# Nanobody replacements against a bacterial haloacid dehalogenase

Target, bacterial haloacid dehalogenase: MSWDQTINQLKSEMDAKHAAREDALKAARSLIQTCSKCIKTIHRNNFAEAQNLLNQAYEQAAEARIQVNEHPEIEYAGYLQDAEKELVEAAGCLALAQNQPLPTYQDLNVNATSYLNGMGECASEMRRFVLDQMRAGNLPEAERLLYHMEEIYDDLTTFDYPDGLTGGLRRTCDALRAVIERTRADLTLTKIQHDLITELKNAKKA

Starting nanobody (VHH), numbered sequentially along the chain: DVQLQESGGGLVQAGGSLRLSCAASGSISDFNILGWWRQAPGKEREFVARILISGSIALADSVKGRFTISIDSAENTLALQMNRLKPEDTAVYYCFAFGDRAYWGQGTQVTVSS

Co-folded model of the target and the binder:
Amino acid sequence: MSWDQTINQLKSEMDAKHAAREDALKAARSLIQTCSKCIKTIHRNNFAEAQNLLNQAYEQAAEARIQVNEHPEIEYAGYLQDAEKELVEAAGCLALAQNQPLPTYQDLNVNATSYLNGMGECASEMRRFVLDQMRAGNLPEAERLLYHMEEIYDDLTTFDYPDGLTGGLRRTCDALRAVIERTRADLTLTKIQHDLITELKNAKKA
Amino acid sequence: DVQLQESGGGLVQAGGSLRLSCAASGSISDFNILGWWRQAPGKEREFVARILISGSIALADSVKGRFTISIDSAENTLALQMNRLKPEDTAVYYCFAFGDRAYWGQGTQVTVSS
Repeated sequence: MSWDQTINQLKSEMDAKHAAREDALKAARSLIQTCSKCIKTIHRNNFAEAQNLLNQAYEQAAEARIQVNEHPEIEYAGYLQDAEKELVEAAGCLALAQNQPLPTYQDLNVNATSYLNGMGECASEMRRFVLDQMRAGNLPEAERLLYHMEEIYDDLTTFDYPDGLTGGLRRTCDALRAVIERTRADLTLTKIQHDLITELKNAKKA
Repeated sequence: DVQLQESGGGLVQAGGSLRLSCAASGSISDFNILGWWRQAPGKEREFVARILISGSIALADSVKGRFTISIDSAENTLALQMNRLKPEDTAVYYCFAFGDRAYWGQGTQVTVSS
């Protein structure tokens, strides 16, 4: 085999790897965009459309995983993990907004690291739903959502492993704790104001 | 490569019932997500019902209380029991399966006459 033949073979191999990497990145970016749109749609209470978007996200996740399976050298690149994290967040948000059980990591066909961090971000996203419920005067639903945020936080903090293994779960949990503290403070103030208004109304009747 | 085939569609009067089945060339229990979507003429495909591998079920609000989704492990099929059918349920019904890949069936026509 000549040097020129060797070089041409190596270029052909590198071209194939480059193409697979670019296809996987494109699929991952599309998945992230679909999941973002799904979360926005959940916030608009359009759960039927959110389920359609989540189904599209499943198709995009399957496409991205095919590229990884065909080229194992890119299997654990961060691009797939980031995209799967967004899928977990979107699926979790859709379940919690409808008071349904959270999907498992097997349901979503994602790895443990993506699942744990995705659920942390799902819990952080619940603050917006809590604020919406408080604004609507639905304090029982706001309390339910905050309870789930706190429950997820408590469970995630039990994963005491190195950051390289957990994909930065400690940072995810620190961010979530801050979101919970702010959300709890907002709900406490809203309850106090509601109780005061009730007492003022009762005093006017008396 | 998995193939999905729907059956059980047809013409039914309003208030009637139909049972759709979806057969897979592979094991139906291997899929992470199984479900039914439908498409009415001139409309986009819409969610009807799905089962997760964990057993969790979701149904669209428009079919809750009327439709039931289930897996028949003995027959290796996904089923959709449709009761108290309405003209608005008229559509092509598609079976969906998600695992290593996403698969759609060819569809089966359901027509509900008034």

All structures and outcomes here are a model's predictions and have not been verified by experiment.

## Trial 1: A102L

Ala102, in the binder's CDR3, rests against target Glu59 and is replaced with leucine. Computed binding goes down sharply from the starting design, which remains the parent. The model cannot place the variant with confidence, so there are no new contacts to read. There may be little room beside Glu59.

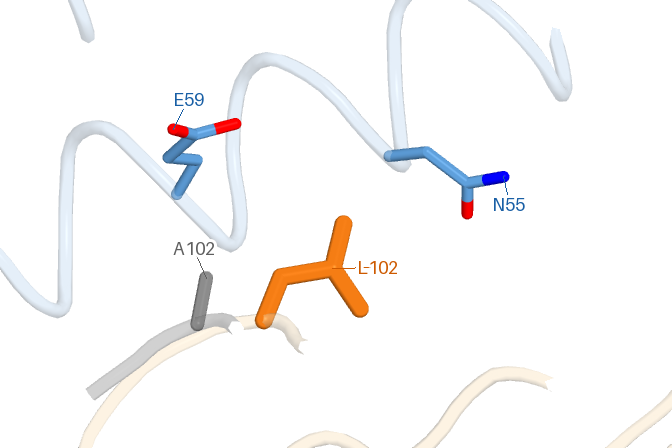
A102L beside target Asn55 and Glu59, with the old side chain gray, the new one orange and target residues blue. These views use one predicted model apiece and draw its polar contacts as dashes; the discussion ignores those that don't recur across predictions.

## Trial 2: F98I

Isoleucine replaces CDR3 Phe98, which touches target Tyr58, Ala62 and Asn109. The variant ranks about level with the parent and is not adopted. Ile98 keeps Tyr58 but trades the other partners for Glu59. Among other shifts, binder Arg45 gains a salt bridge to target Glu59, while binder Trp37 loses its hydrogen bond to target Asn52. The gains and losses may cancel.

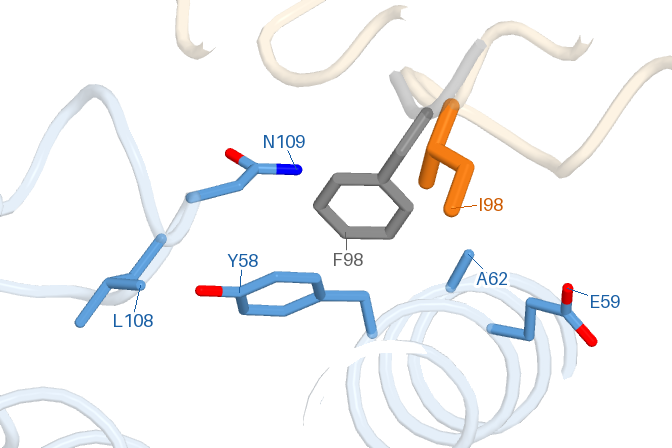
F98I with target Tyr58, Glu59, Ala62, Leu108 and Asn109.

## Trial 3: A102Y

Binder Ala102, whose methyl group lies by target Glu59, becomes tyrosine. By the model, the variant is much less likely to bind, and the parent stays. No reliable bound arrangement emerges. Since an aromatic side chain fares as poorly as leucine, bulk is the likely problem.

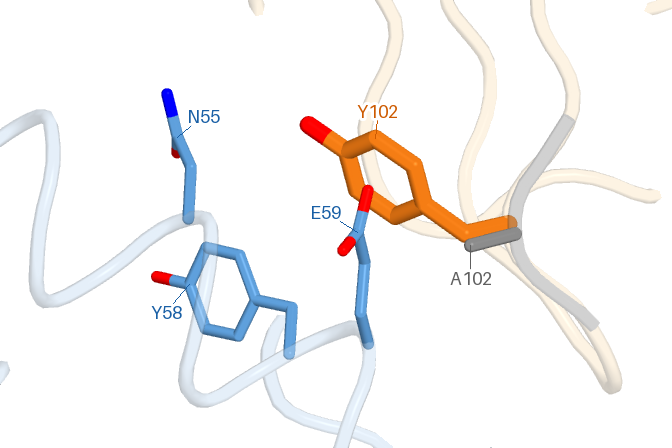
A102Y with target Asn55, Tyr58 and Glu59.

## Trial 4: I33L

CDR1 Ile33 leans on target Tyr58 and is exchanged for its isomer, leucine. The replacement is computed to be favorable, and this design becomes the parent. Leu33 still meets Tyr58, and binder Phe96 now also reaches target Glu59. Moving the side chain's branch away from the backbone may let these residues settle more closely against the target helix.

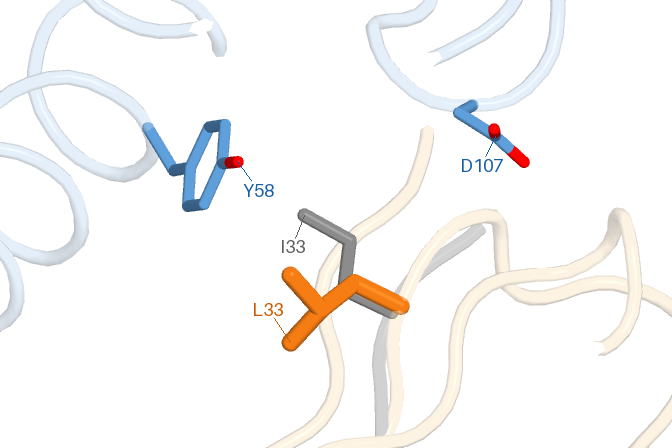
I33L with target Tyr58 and Asp107.

## Trial 5: L33E

Glutamate takes the place of binder Leu33, next to target Tyr58. The modelled interaction gets much weaker, so leucine is retained. The variant has no dependable position on the target. Isoleucine and leucine both offer the tyrosine ring a nonpolar surface, whereas a carboxylate would probably have to shed water with little in return.

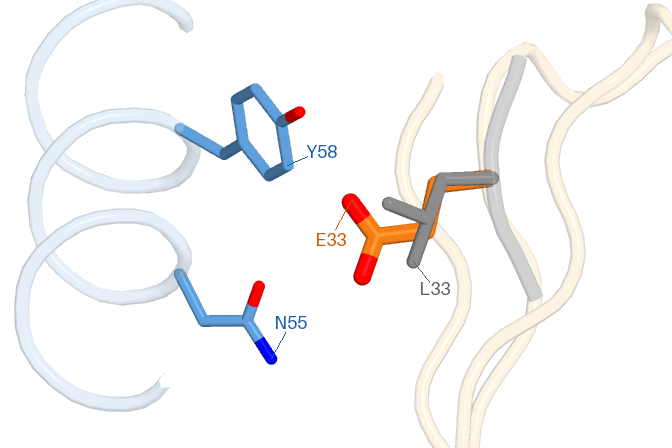
L33E with target Asn55 and Tyr58.

## Trial 6: F96K

CDR3 Phe96, which lies across target Asn55 and Glu59, becomes lysine. The design ranks worse than the parent and is set aside. Lys96 forms a salt bridge with Glu59 but leaves Asn55, and binder Trp37 and Phe47 lose their hydrogen bonds to target Asn52. The charge pair and the contacts gained elsewhere apparently do not repay these losses.

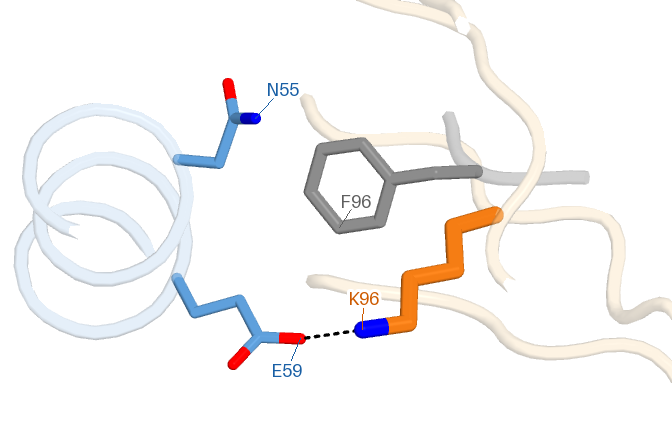
F96K with target Asn55 and Glu59.

## Trial 7: F96Y

Tyrosine adds a hydroxyl to binder Phe96, the ring that contacts target Asn55 and Glu59. This is computed to be strongly unfavorable, and phenylalanine stays. Tyr96 touches Asn55 and hydrogen-bonds to it but no longer meets Glu59, while binder Leu52 picks up target Pro103. The hydroxyl may displace the ring, although the contacts do not explain so large a drop.

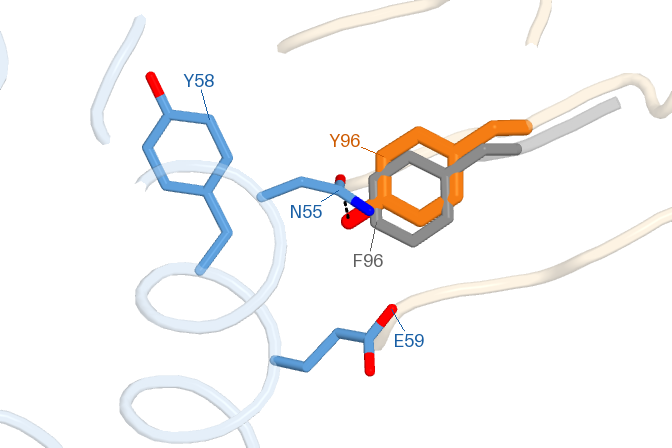
F96Y with target Asn55, Tyr58 and Glu59.

## Trial 8: S54H

Ser54 in CDR2 hydrogen-bonds to target Asp107 through both its backbone and its side chain. With histidine in its place, computed binding falls steeply, and the parent is unchanged. The model finds no convincing complex. Serine's short hydroxyl group can hold an aspartate close to the backbone, a geometry that the bulkier imidazole probably cannot reproduce.

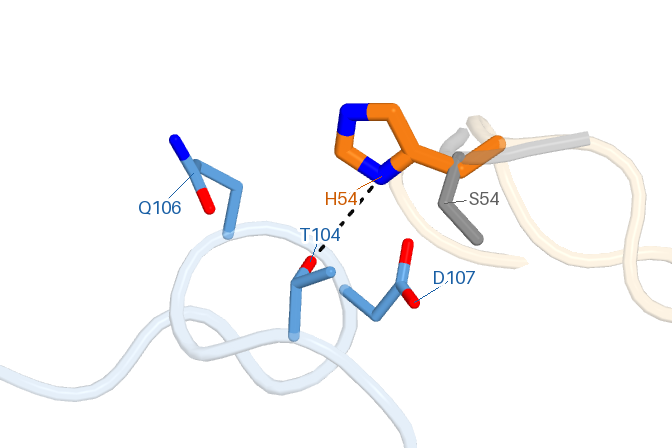
S54H with target Thr104, Gln106 and Asp107.

## Trial 9: R50N

Asparagine replaces CDR2 Arg50, which only grazes target Gln51 and Gln100. The variant ranks far worse and is dropped. Asn50 hydrogen-bonds to target Asn55, and binder Trp104 gains packing against target Glu59. However, binder Trp37 loses its hydrogen bond to target Asn52, and binder Phe96 and Ala102 part from Asn55 and Glu59, respectively. The arginine may matter indirectly, by keeping its neighbors in position.

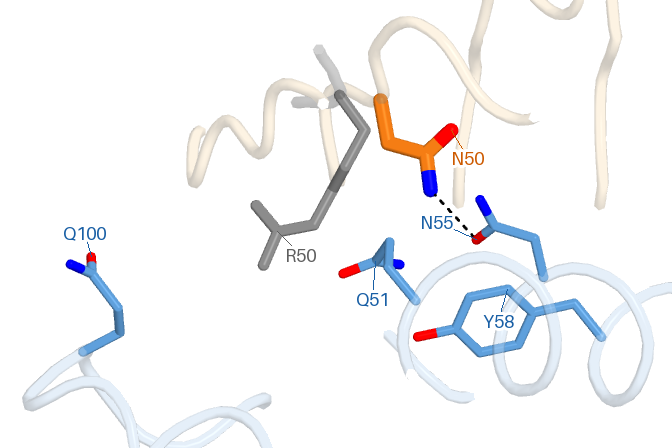
R50N with target Gln51, Asn55, Tyr58 and Gln100.

## Trial 10: D100N

CDR3 Asp100, hydrogen-bonded to target Asn109, is changed to its neutral amide, asparagine. The modelled interaction becomes far weaker, so the parent stands. Asn100 keeps the bond to Asn109, but the backbone of binder Ile53 loses its hydrogen bond to target Asp107. That loss in CDR2 may contribute, though it hardly accounts for the size of the effect.

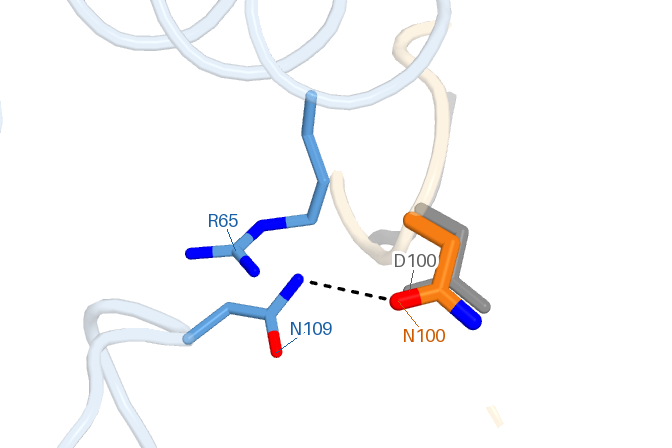
D100N with target Arg65 and Asn109.

## Trial 11: F98W

Binder Phe98, set among target Tyr58, Ala62 and Asn109, becomes tryptophan. The model rates this design less likely to bind, and it is not carried forward. Trp98 keeps those partners and adds target Leu108, so lost contact is not the explanation. The larger ring system may fit the site awkwardly.

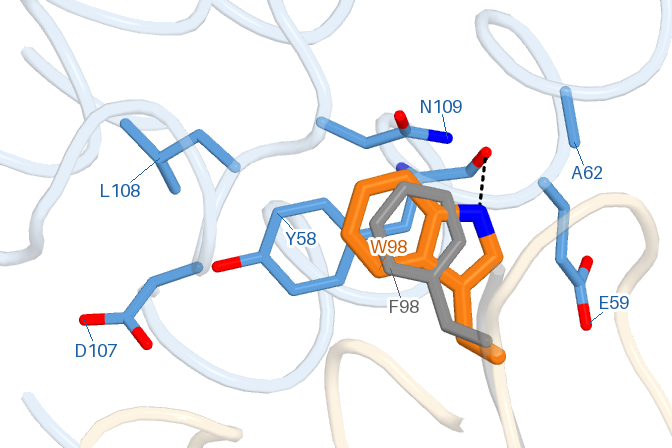
F98W with target Tyr58, Glu59, Ala62, Asp107, Leu108 and Asn109.

## Trial 12: I53N

CDR2 Ile53 sits against target Gln106 and Asp107, and its backbone hydrogen-bonds to Asp107. Replacement with asparagine is computed to be highly unfavorable, and isoleucine is kept. The variant's placement is too uncertain to assign contacts. Even polar target residues expose nonpolar carbon surfaces, which isoleucine probably covers better than an amide can.

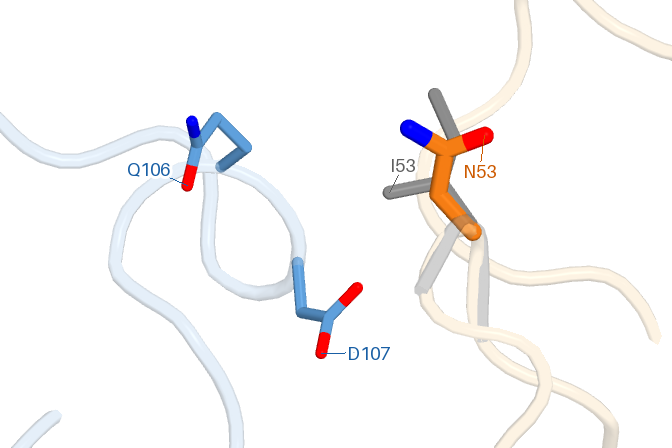
I53N with target Gln106 and Asp107.

## Trial 13: F96L

Leucine replaces binder Phe96 at its contact with target Asn55 and Glu59. The design ranks far below the parent, which is retained. The model does not settle on a binding mode. Together with the lysine and tyrosine results, this suggests that the site prefers a flat, unsubstituted ring and that hydrophobicity alone is not enough.

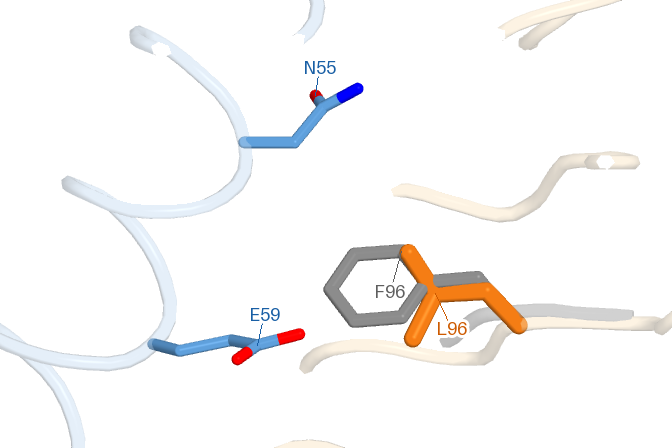
F96L with target Asn55 and Glu59.

## Trial 14: D100T

Binder Asp100, a hydrogen-bond partner of target Asn109, becomes threonine. Computed binding goes up, and D100T joins I33L in the parent. Thr100 gives up the hydrogen bond and only brushes target Ala62, Ile66 and Asn109, so direct contacts do not explain the gain. Nor does charge removal alone, since asparagine is also neutral. Threonine's branched side chain may favor a suitable CDR3 shape.

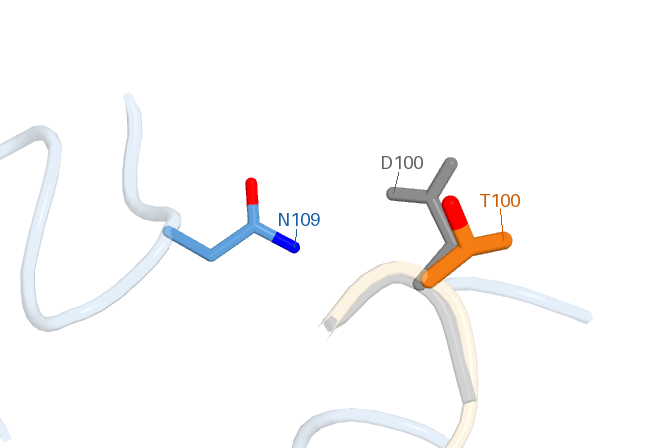
D100T with target Asn109.

## Trial 15: F98Y

In the current parent, binder Phe98 touches target Tyr58, Ala62, Leu108 and Asn109. With tyrosine there, the modelled interaction gets stronger, and the replacement is kept. Tyr98 preserves all this packing and adds hydrogen bonds to target Arg65 and the backbone of Leu108. The likely advantage is that the hydroxyl finds polar partners at no cost to the ring's contacts, unlike at binder position 96.

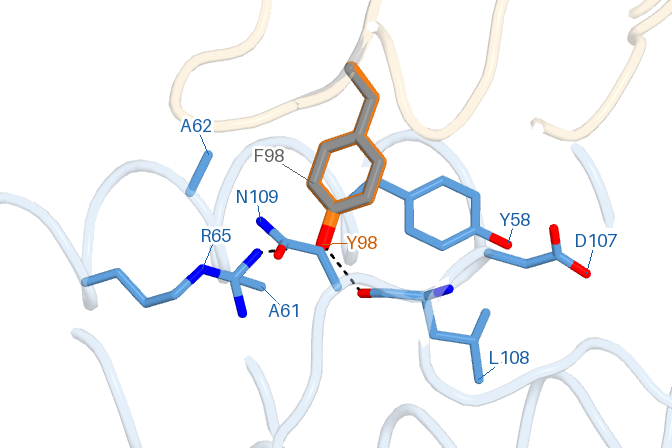
F98Y with target Tyr58, Ala62, Arg65, Leu108 and Asn109 among the residues drawn.

## I33L, D100T and F98Y together

The best design carries these three replacements and ranks far better than the starting nanobody, with a confidently predicted interface.

Final sequence: DVQLQESGGGLVQAGGSLRLSCAASGSISDFNLLGWWRQAPGKEREFVARILISGSIALADSVKGRFTISIDSAENTLALQMNRLKPEDTAVYYCFAYGTRAYWGQGTQVTVSS

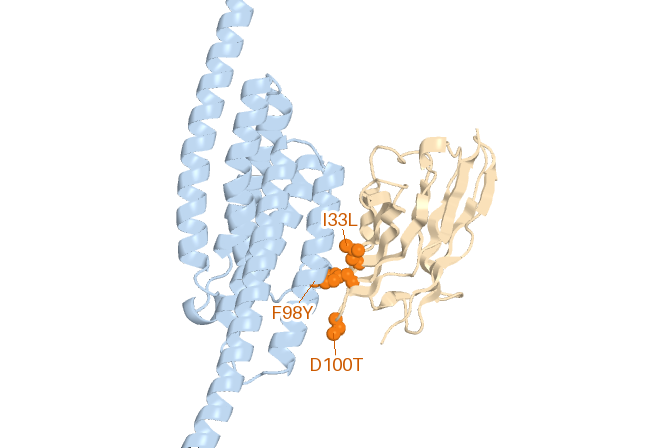
The whole final complex, with the target pale blue, the binder pale orange and side chains that differ from the start as orange spheres.

## What this target wants from a binder

The predictions favor a binder that covers both the target's helical face from Gln51 to Ile66 and its segment from Gln106 to Asn109. Binder position 98 bridges them and does best as tyrosine, combining ring packing with hydrogen bonds. Along the helix, the favored binder residues are Leu33 against target Tyr58, Phe96 over target Asn55 and Glu59, and the small Ala102 beside Glu59. Framework Trp37, Arg45 and Phe47 hydrogen-bond to target Asn52, and framework Trp104 to Glu59, though no trial varies them.

At target Gln106 and Asp107, the model prefers the binder's nonpolar Ile53 and small, hydrogen-bonding Ser54. It also favors binder Arg50 and Thr100, despite their slight contact with the target.

The predictions argue against bulk at binder positions 54 and 102, glutamate at 33, tryptophan at 98, and asparagine at 50, 53 or 100. They also disfavor trading the packing of Phe96 for a salt bridge or hydrogen bond. Added polar contacts appear to help when the existing fit is preserved.